Side-chain swaps in a minibinder for a Brevibacterium N-acetyltransferase

The target was an N-acetyltransferase from Brevibacterium.

Target sequence: MSAETADTGTAEPSPAPAPATFAELTEAKRVAFPLHTERLSLSLLAPSDAEGLWSYWQLPETSEWTSSRPASAEELMSERLAAGNTLVVRRRDDESSHPETAPILGEVLVKMQNAWSHPEVAHLARGTQAEIGCAFHPEATGHGFAREAVTAVLDLIVDLGIRRIEAFCMADNTASWRLLDRLGLRREGSYIGETLHRDHGWVDAYSYAILASEWQAKRS

Starting binder sequence: MLNELIEDFLAENPEIHSTQRAYDRFLEELKERLKEIGYDPDEKFSENEIYKQFHRAYRKAFRVNF

This is the structural model for those sequences.
Amino acid sequence: MSAETADTGTAEPSPAPAPATFAELTEAKRVAFPLHTERLSLSLLAPSDAEGLWSYWQLPETSEWTSSRPASAEELMSERLAAGNTLVVRRRDDESSHPETAPILGEVLVKMQNAWSHPEVAHLARGTQAEIGCAFHPEATGHGFAREAVTAVLDLIVDLGIRRIEAFCMADNTASWRLLDRLGLRREGSYIGETLHRDHGWVDAYSYAILASEWQAKRS
Amino acid sequence: MLNELIEDFLAENPEIHSTQRAYDRFLEELKERLKEIGYDPDEKFSENEIYKQFHRAYRKAFRVNF
Repeated sequence: MSAETADTGTAEPSPAPAPATFAELTEAKRVAFPLHTERLSLSLLAPSDAEGLWSYWQLPETSEWTSSRPASAEELMSERLAAGNTLVVRRRDDESSHPETAPILGEVLVKMQNAWSHPEVAHLARGTQAEIGCAFHPEATGHGFAREAVTAVLDLIVDLGIRRIEAFCMADNTASWRLLDRLGLRREGSYIGETLHRDHGWVDAYSYAILASEWQAKRS
Repeated sequence: MLNELIEDFLAENPEIHSTQRAYDRFLEELKERLKEIGYDPDEKFSENEIYKQFHRAYRKAFRVNF
């Protein structure tokens, strides 16, 4: 039982501050990248990925349901490298001598979060949950790649000690909430008229979550 | 009291004050959340209820969306 899940007491002082970003967490835990699935390779975003990400972020459908609509590749990369939250997804090619140059199919985002807590125990809640997101090149959709990639990311972040994983989507983003349902996350909220969409007016949103223990049970 | 609580929250969530735009986004959402609960700085309010609004404001303003 890890310290973040079991103990009702706080007798010992906290260790050094937890990593602030997912990238920092993976470095601290010495995660070996690329992370491989049956068909995919996932790696932390690097500056050289700018053209590949921009190839779909410049398309209007990519930002239809997202919080941001970056105005340029430079703006996109600056925000994402600072956030340290992006895994790029490529088709796996074990025979390539330069696998990092394969075309980018999409991305999975992992935003580290502190759990909500009473102030007195906030140090125990620090860095114990994450919010996930994803976006894929339109040409890469319809092949099960998002499910495969997100499954691998959920396996990873649970192994890294994240206790609770959340996701949010607009209710009209049918592909996203269907995927979250298939992954087995629980729809915990339905928020009527919560989000002002740049084109559709006030729209509904869903919240999804799963505990690490629930994910582990599904995978055993 | 409010100032101390918000400073603690900001220290725990550095993304909020990474840029002026981020800070303004958080404050705008926080104002709306405090208005919804009828917050009045001249009246006594539960610190726990105020701290809940910090979390709500942060999570809504900084969602990554799936």

All structures and binding effects described here were predicted by computer, not measured.

1. With Lys52Glu and Phe62Gln, the first mutant was predicted to come out behind the starting design, which remained the current lead. In the binder's fourth helix, Lys52 had made no lasting target contact, while Phe62 had hydrogen-bonded through its backbone to target Lys111. The mutant could not be placed reliably, and neither swap could be blamed alone.

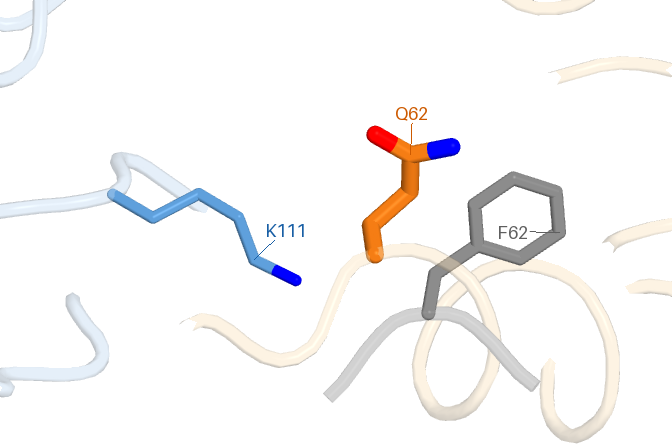
Phe62Gln is shown near target Lys111, with the old side chain gray, the new one orange and the target residue blue. In every panel, a dashed line is a polar contact in that particular model; the text follows the consensus of the predictions, so the two can differ.

2. The Val64Tyr and Phe66Gln mutant's computed affinity seemed lower than the current lead's. In the binder's tail, Val64 had rested against target Leu109, Lys111 and Glu131, and Phe66 had occupied a largely hydrophobic pocket including target Ile132, Val150, Leu179 and Leu180. No dependable pose emerged, but added bulk at 64 or polarity at 66 could have hurt.

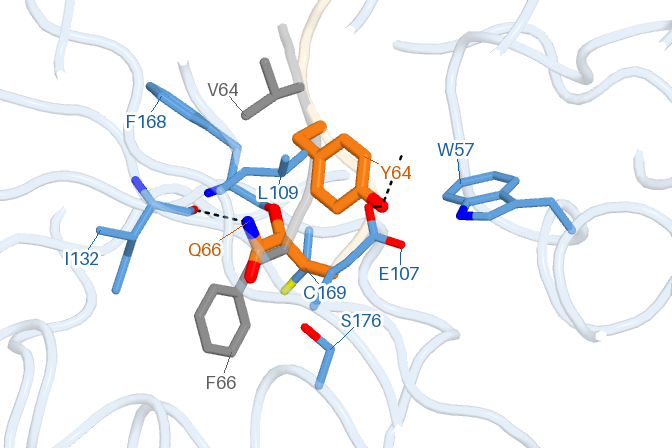
Val64Tyr and Phe66Gln appear with target residues including Leu109, Ile132 and Phe168.

3. Applied to the current lead, Arg63Pro and Phe66Gly disfavored predicted binding. The binder's tail residue Arg63 had lain against target Glu131 and Phe168 and formed a salt bridge with Glu194. Proline removed that charge and glycine left no side chain for the pocket. Either might have mattered, though the mutant's position was uncertain.

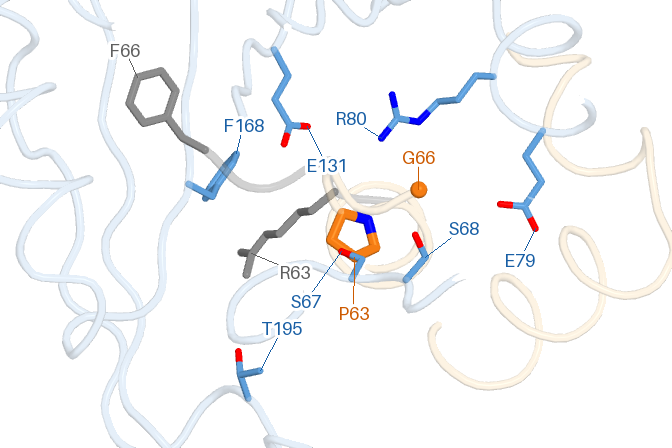
Arg63Pro and Phe66Gly are overlaid on the earlier pose, near target Glu131 and Phe168.

4. On its own, Phe66Met was expected to finish level with the current lead, and it was not kept. Methionine, sizable and nonpolar, could plausibly have replaced the ring in the target's pocket, but no trustworthy pose confirmed this.

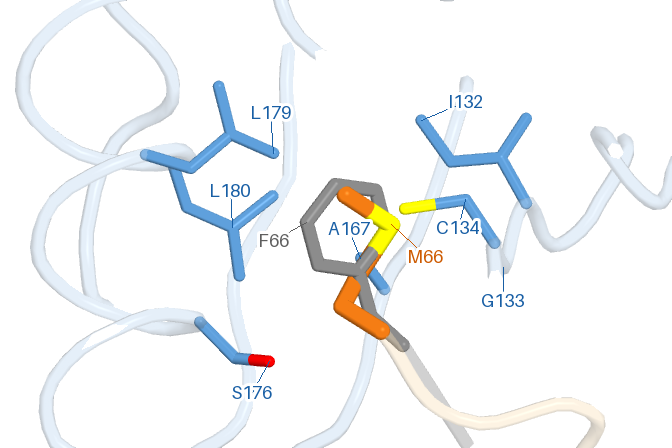
Phe66Met is shown with target residues including Ile132, Leu179 and Leu180.

5. Modelled affinity for the Phe66Gln mutant appeared lower than for the current lead, so this swap hurt even without Val64Tyr. Its contacts were unresolved. Still, glutamine offered roughly methionine's length with a polar end, suggesting that the pocket needed hydrophobic character as well as reach.

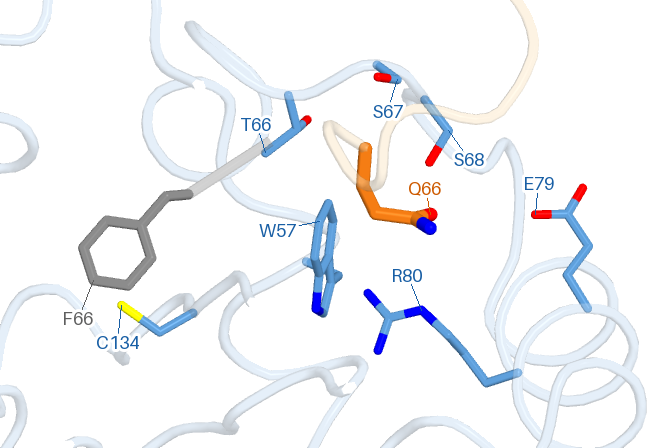
Phe66Gln is overlaid on the earlier pose, with target Trp57, Ser67 and Cys134 among the residues drawn.

6. Together, Arg59Lys and Arg63Ala were computed to disfavor binding relative to the current lead. Binder Arg59, in the fourth helix, had leaned on target Trp116. Lysine preserved its charge but not its flat guanidinium group, while alanine at 63 could not form the salt bridge to target Glu194. With two swaps and no reliable pose, the cause stayed open.

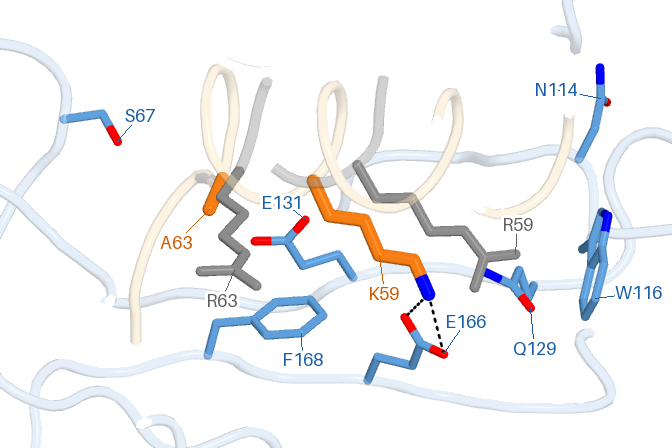
Arg59Lys and Arg63Ala appear with target residues including Trp116, Glu131 and Phe168.

7. The pair His55Met and Lys60Tyr was predicted to tie with the current lead and was set aside. On the binder's fourth helix, Met55 kept histidine's contact with target Trp116 and added Asn114, whereas Tyr60 lost lysine's contact with target Glu194. Binder Asn48 reached target Pro119, but the salt bridges from binder Glu15 and Arg63 to target Lys111 and Glu194 disappeared. Gains and losses may have cancelled.

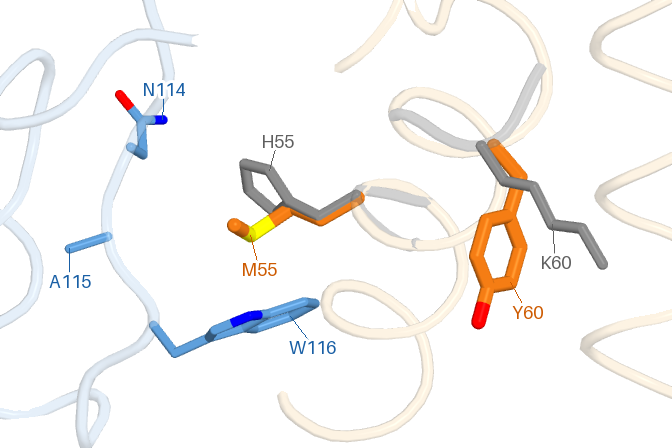
His55Met and Lys60Tyr are shown with target Asn114, Ala115 and Trp116, the old binder overlaid on the new pose.

8. The Asn65Asp mutant's predicted affinity seemed about the same as that of the current lead, which stayed in place. In the binder's tail, Asn65 had hydrogen-bonded to target Ser67 and, through its backbone, to Glu131. Aspartate's similar shape may have made the new charge tolerable, although its contacts could not be established.

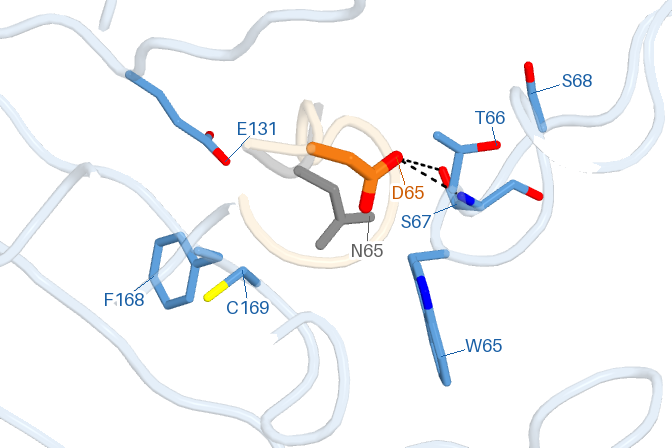
Asn65Asp appears with target residues including Thr66, Ser67 and Glu131.

9. Introduced into the current lead, Phe66Ser disfavored modelled binding. No clear pose resulted, but a small polar serine seemed a poor substitute for a ring among the target's hydrophobic side chains. That reading fitted both glutamine's setback and methionine's tie.

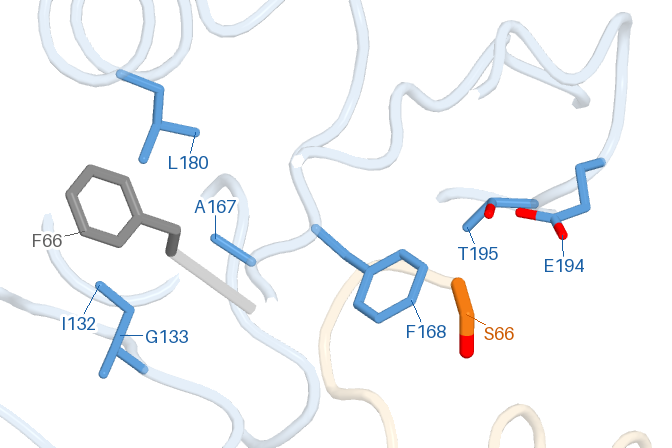
Phe66Ser is overlaid on the earlier pose, near target Ile132, Phe168 and Leu180.

10. Tested alone, Lys60Asn was expected to trail the current lead. Binder Lys60 had touched target Glu194, and the shorter, neutral asparagine gave no settled pose. Losing a positive charge near an acid might have contributed, but mutant 7 had lost it too, alongside another swap, and held level.

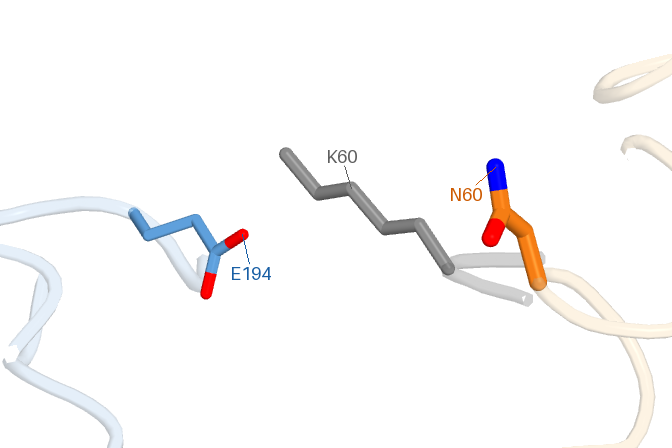
Lys60Asn is shown with target Glu194.

11. For the Lys52Leu mutant, computed affinity appeared higher, and it became the current lead. Where lysine had found no steady partner, binder Leu52 lay against target Trp116, whose broad indole ring probably suited a nonpolar neighbor. Binder Lys60 meanwhile lost its contact with target Glu194, further evidence that this contact was dispensable.

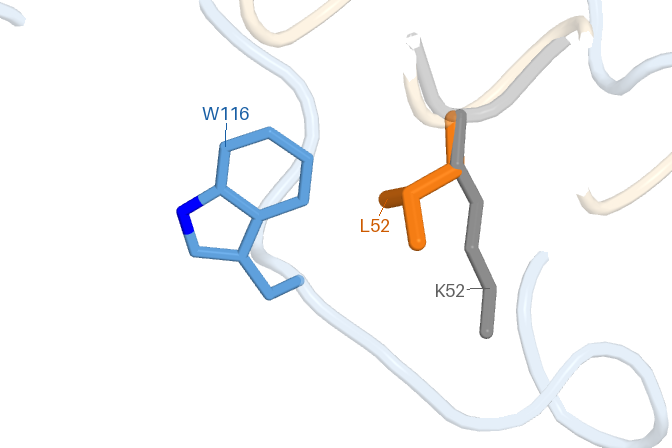
Lys52Leu is shown beside target Trp116, the old binder overlaid on the new pose.

12. Added to the current lead, Phe45Tyr and Gln53His favored predicted binding, and both were carried forward with Leu52. Neither binder position, 45 in a loop or 53 in the fourth helix, touched the target consistently before or after. Binder Glu47 and Asn48 did gain contacts with target Pro15, so the benefit may have been indirect. Neither swap could be credited separately.

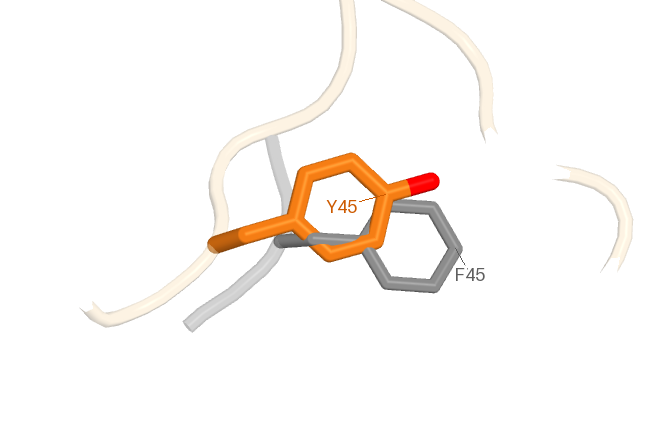
Phe45Tyr is shown with no target residue close enough to draw.

13. A mutant carrying Arg25Lys and Glu47Lys was predicted to fall behind the current lead. In the binder's third helix, Arg25 had formed a salt bridge with target Glu79, whereas Lys25 only grazed target Ser67 and Ser68. In the fourth, Glu47 had rested on target Met1 and Pro15, whereas Lys47 merely brushed target Glu12. Hydrogen bonds also vanished from binder Glu12 to target Ala18 and from binder Asn48 to target Glu12 and Pro13. Either swap could have unsettled this network.

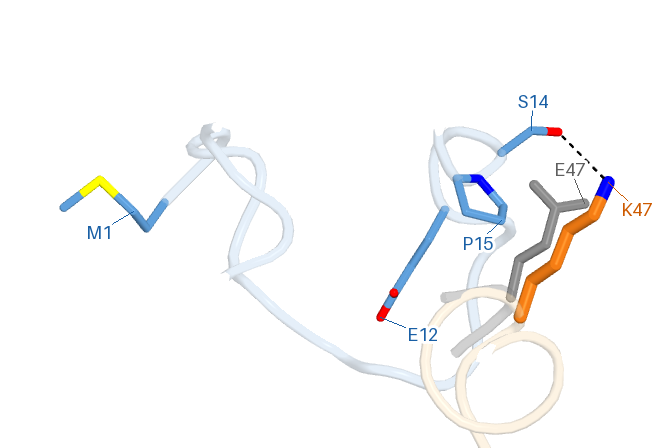
Glu47Lys appears with target Met1, Glu12, Ser14 and Pro15.

14. The Glu15Ile mutant's modelled affinity looked far lower than the current lead's. Binder Glu15, in the second helix, had touched target Ala83 and formed a salt bridge with Lys111. Isoleucine could not pair with that charge, and no convincing pose emerged. Since mutant 7 had lost the same bridge without a net penalty, isoleucine's branched, nonpolar shape may also have fitted poorly.

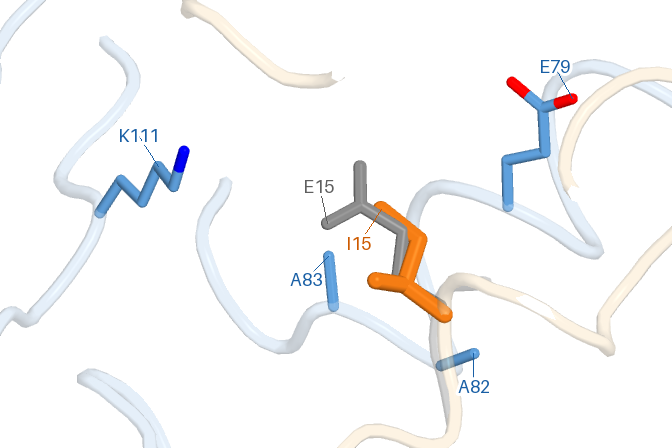
Glu15Ile is shown with target Glu79, Ala82, Ala83 and Lys111.

15. Applied to the current lead, His55Glu strongly favored computed binding, and this mutant took over the lead. Both histidine and glutamate at binder position 55 sat against target Trp116, so the contacts did not explain the large gain. An electrostatic benefit from the added negative charge was possible but unproven.

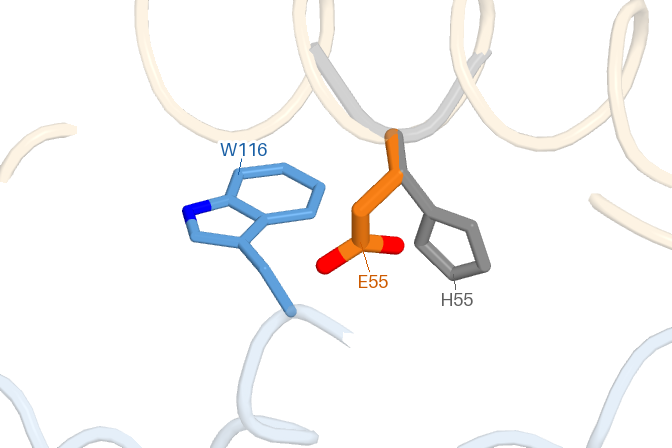
His55Glu is shown beside target Trp116.

16. With Glu12Ile, the binder was expected to come out behind the current lead. In its first helix, Glu12 had hydrogen-bonded to the backbone of target Ala18, while isoleucine instead nestled against target Pro15 and Pro17. Binder Tyr51 gained a contact with target Ser14, but binder Ser46, Glu47 and Asn48 lost their links to target Glu12, Pro15 and Pro13, respectively. The new packing apparently did not repay the lost hydrogen bonds.

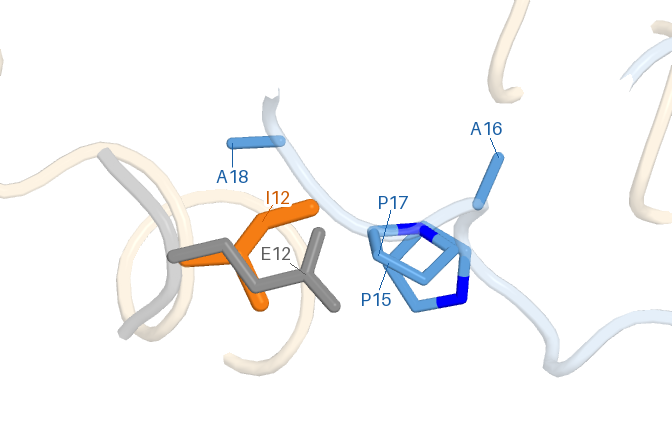
Binder Glu12Ile appears with target Pro15, Ala16, Pro17 and Ala18.

17. The Ser18Ile and Val64Arg mutant's predicted affinity seemed far below the current lead's. Binder Ser18, in the second helix, had touched target Glu79, and binder Val64 had fitted among target Leu109, Lys111, Glu131 and Ile132. A greasy residue beside an acid, or a long cation in valine's place, could have been costly, but the pose was too uncertain to tell.

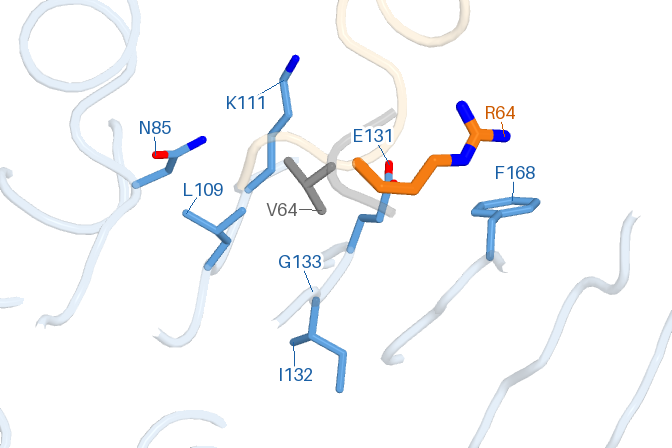
Val64Arg is overlaid on the earlier pose, near target Leu109, Lys111, Glu131 and Ile132.

The best design overall was mutant 15, which combined Phe45Tyr, Lys52Leu, Gln53His and His55Glu. It had a confidently modelled interface and was predicted to bind far better than the start.

Final binder sequence: MLNELIEDFLAENPEIHSTQRAYDRFLEELKERLKEIGYDPDEKYSENEIYLHFERAYRKAFRVNF

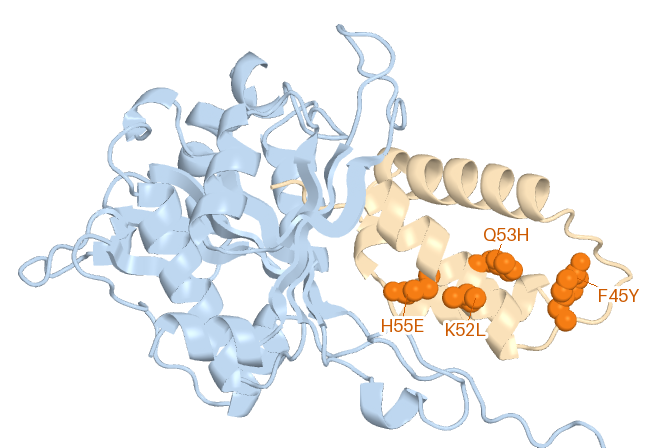
The whole final complex is shown with the target pale blue, the binder pale orange and the side chains changed from the start as orange spheres.

The predictions favored a binder tail anchored by a large hydrophobic side chain at 66, either phenylalanine or, about equally, methionine. The best design also retained compact Val64 and the salt bridge from Arg63 to target Glu194, although neither position was changed alone. Around target Trp116, the preferred binder residues were nonpolar Leu52 and acidic Glu55, with Arg56 and Arg59 alongside. Binder Tyr45 and His53 helped as a pair without steady target contacts.

Polar contacts completed the modelled interface. Glutamate was preferred over isoleucine at binder positions 12 and 15, facing the target's Ala18 backbone and Lys111. Binder Arg21 and Arg25 paired with target Glu75 and Glu79, and binder residues 46 to 48 held the target's proline-rich N-terminal stretch. The predictions argued against small or polar residues at 66, asparagine at 60, and trading those glutamates for hydrophobic bulk. More tentatively, because the swaps came in pairs, they discouraged enlarging binder Val64 or replacing the arginines at 25, 59 and 63.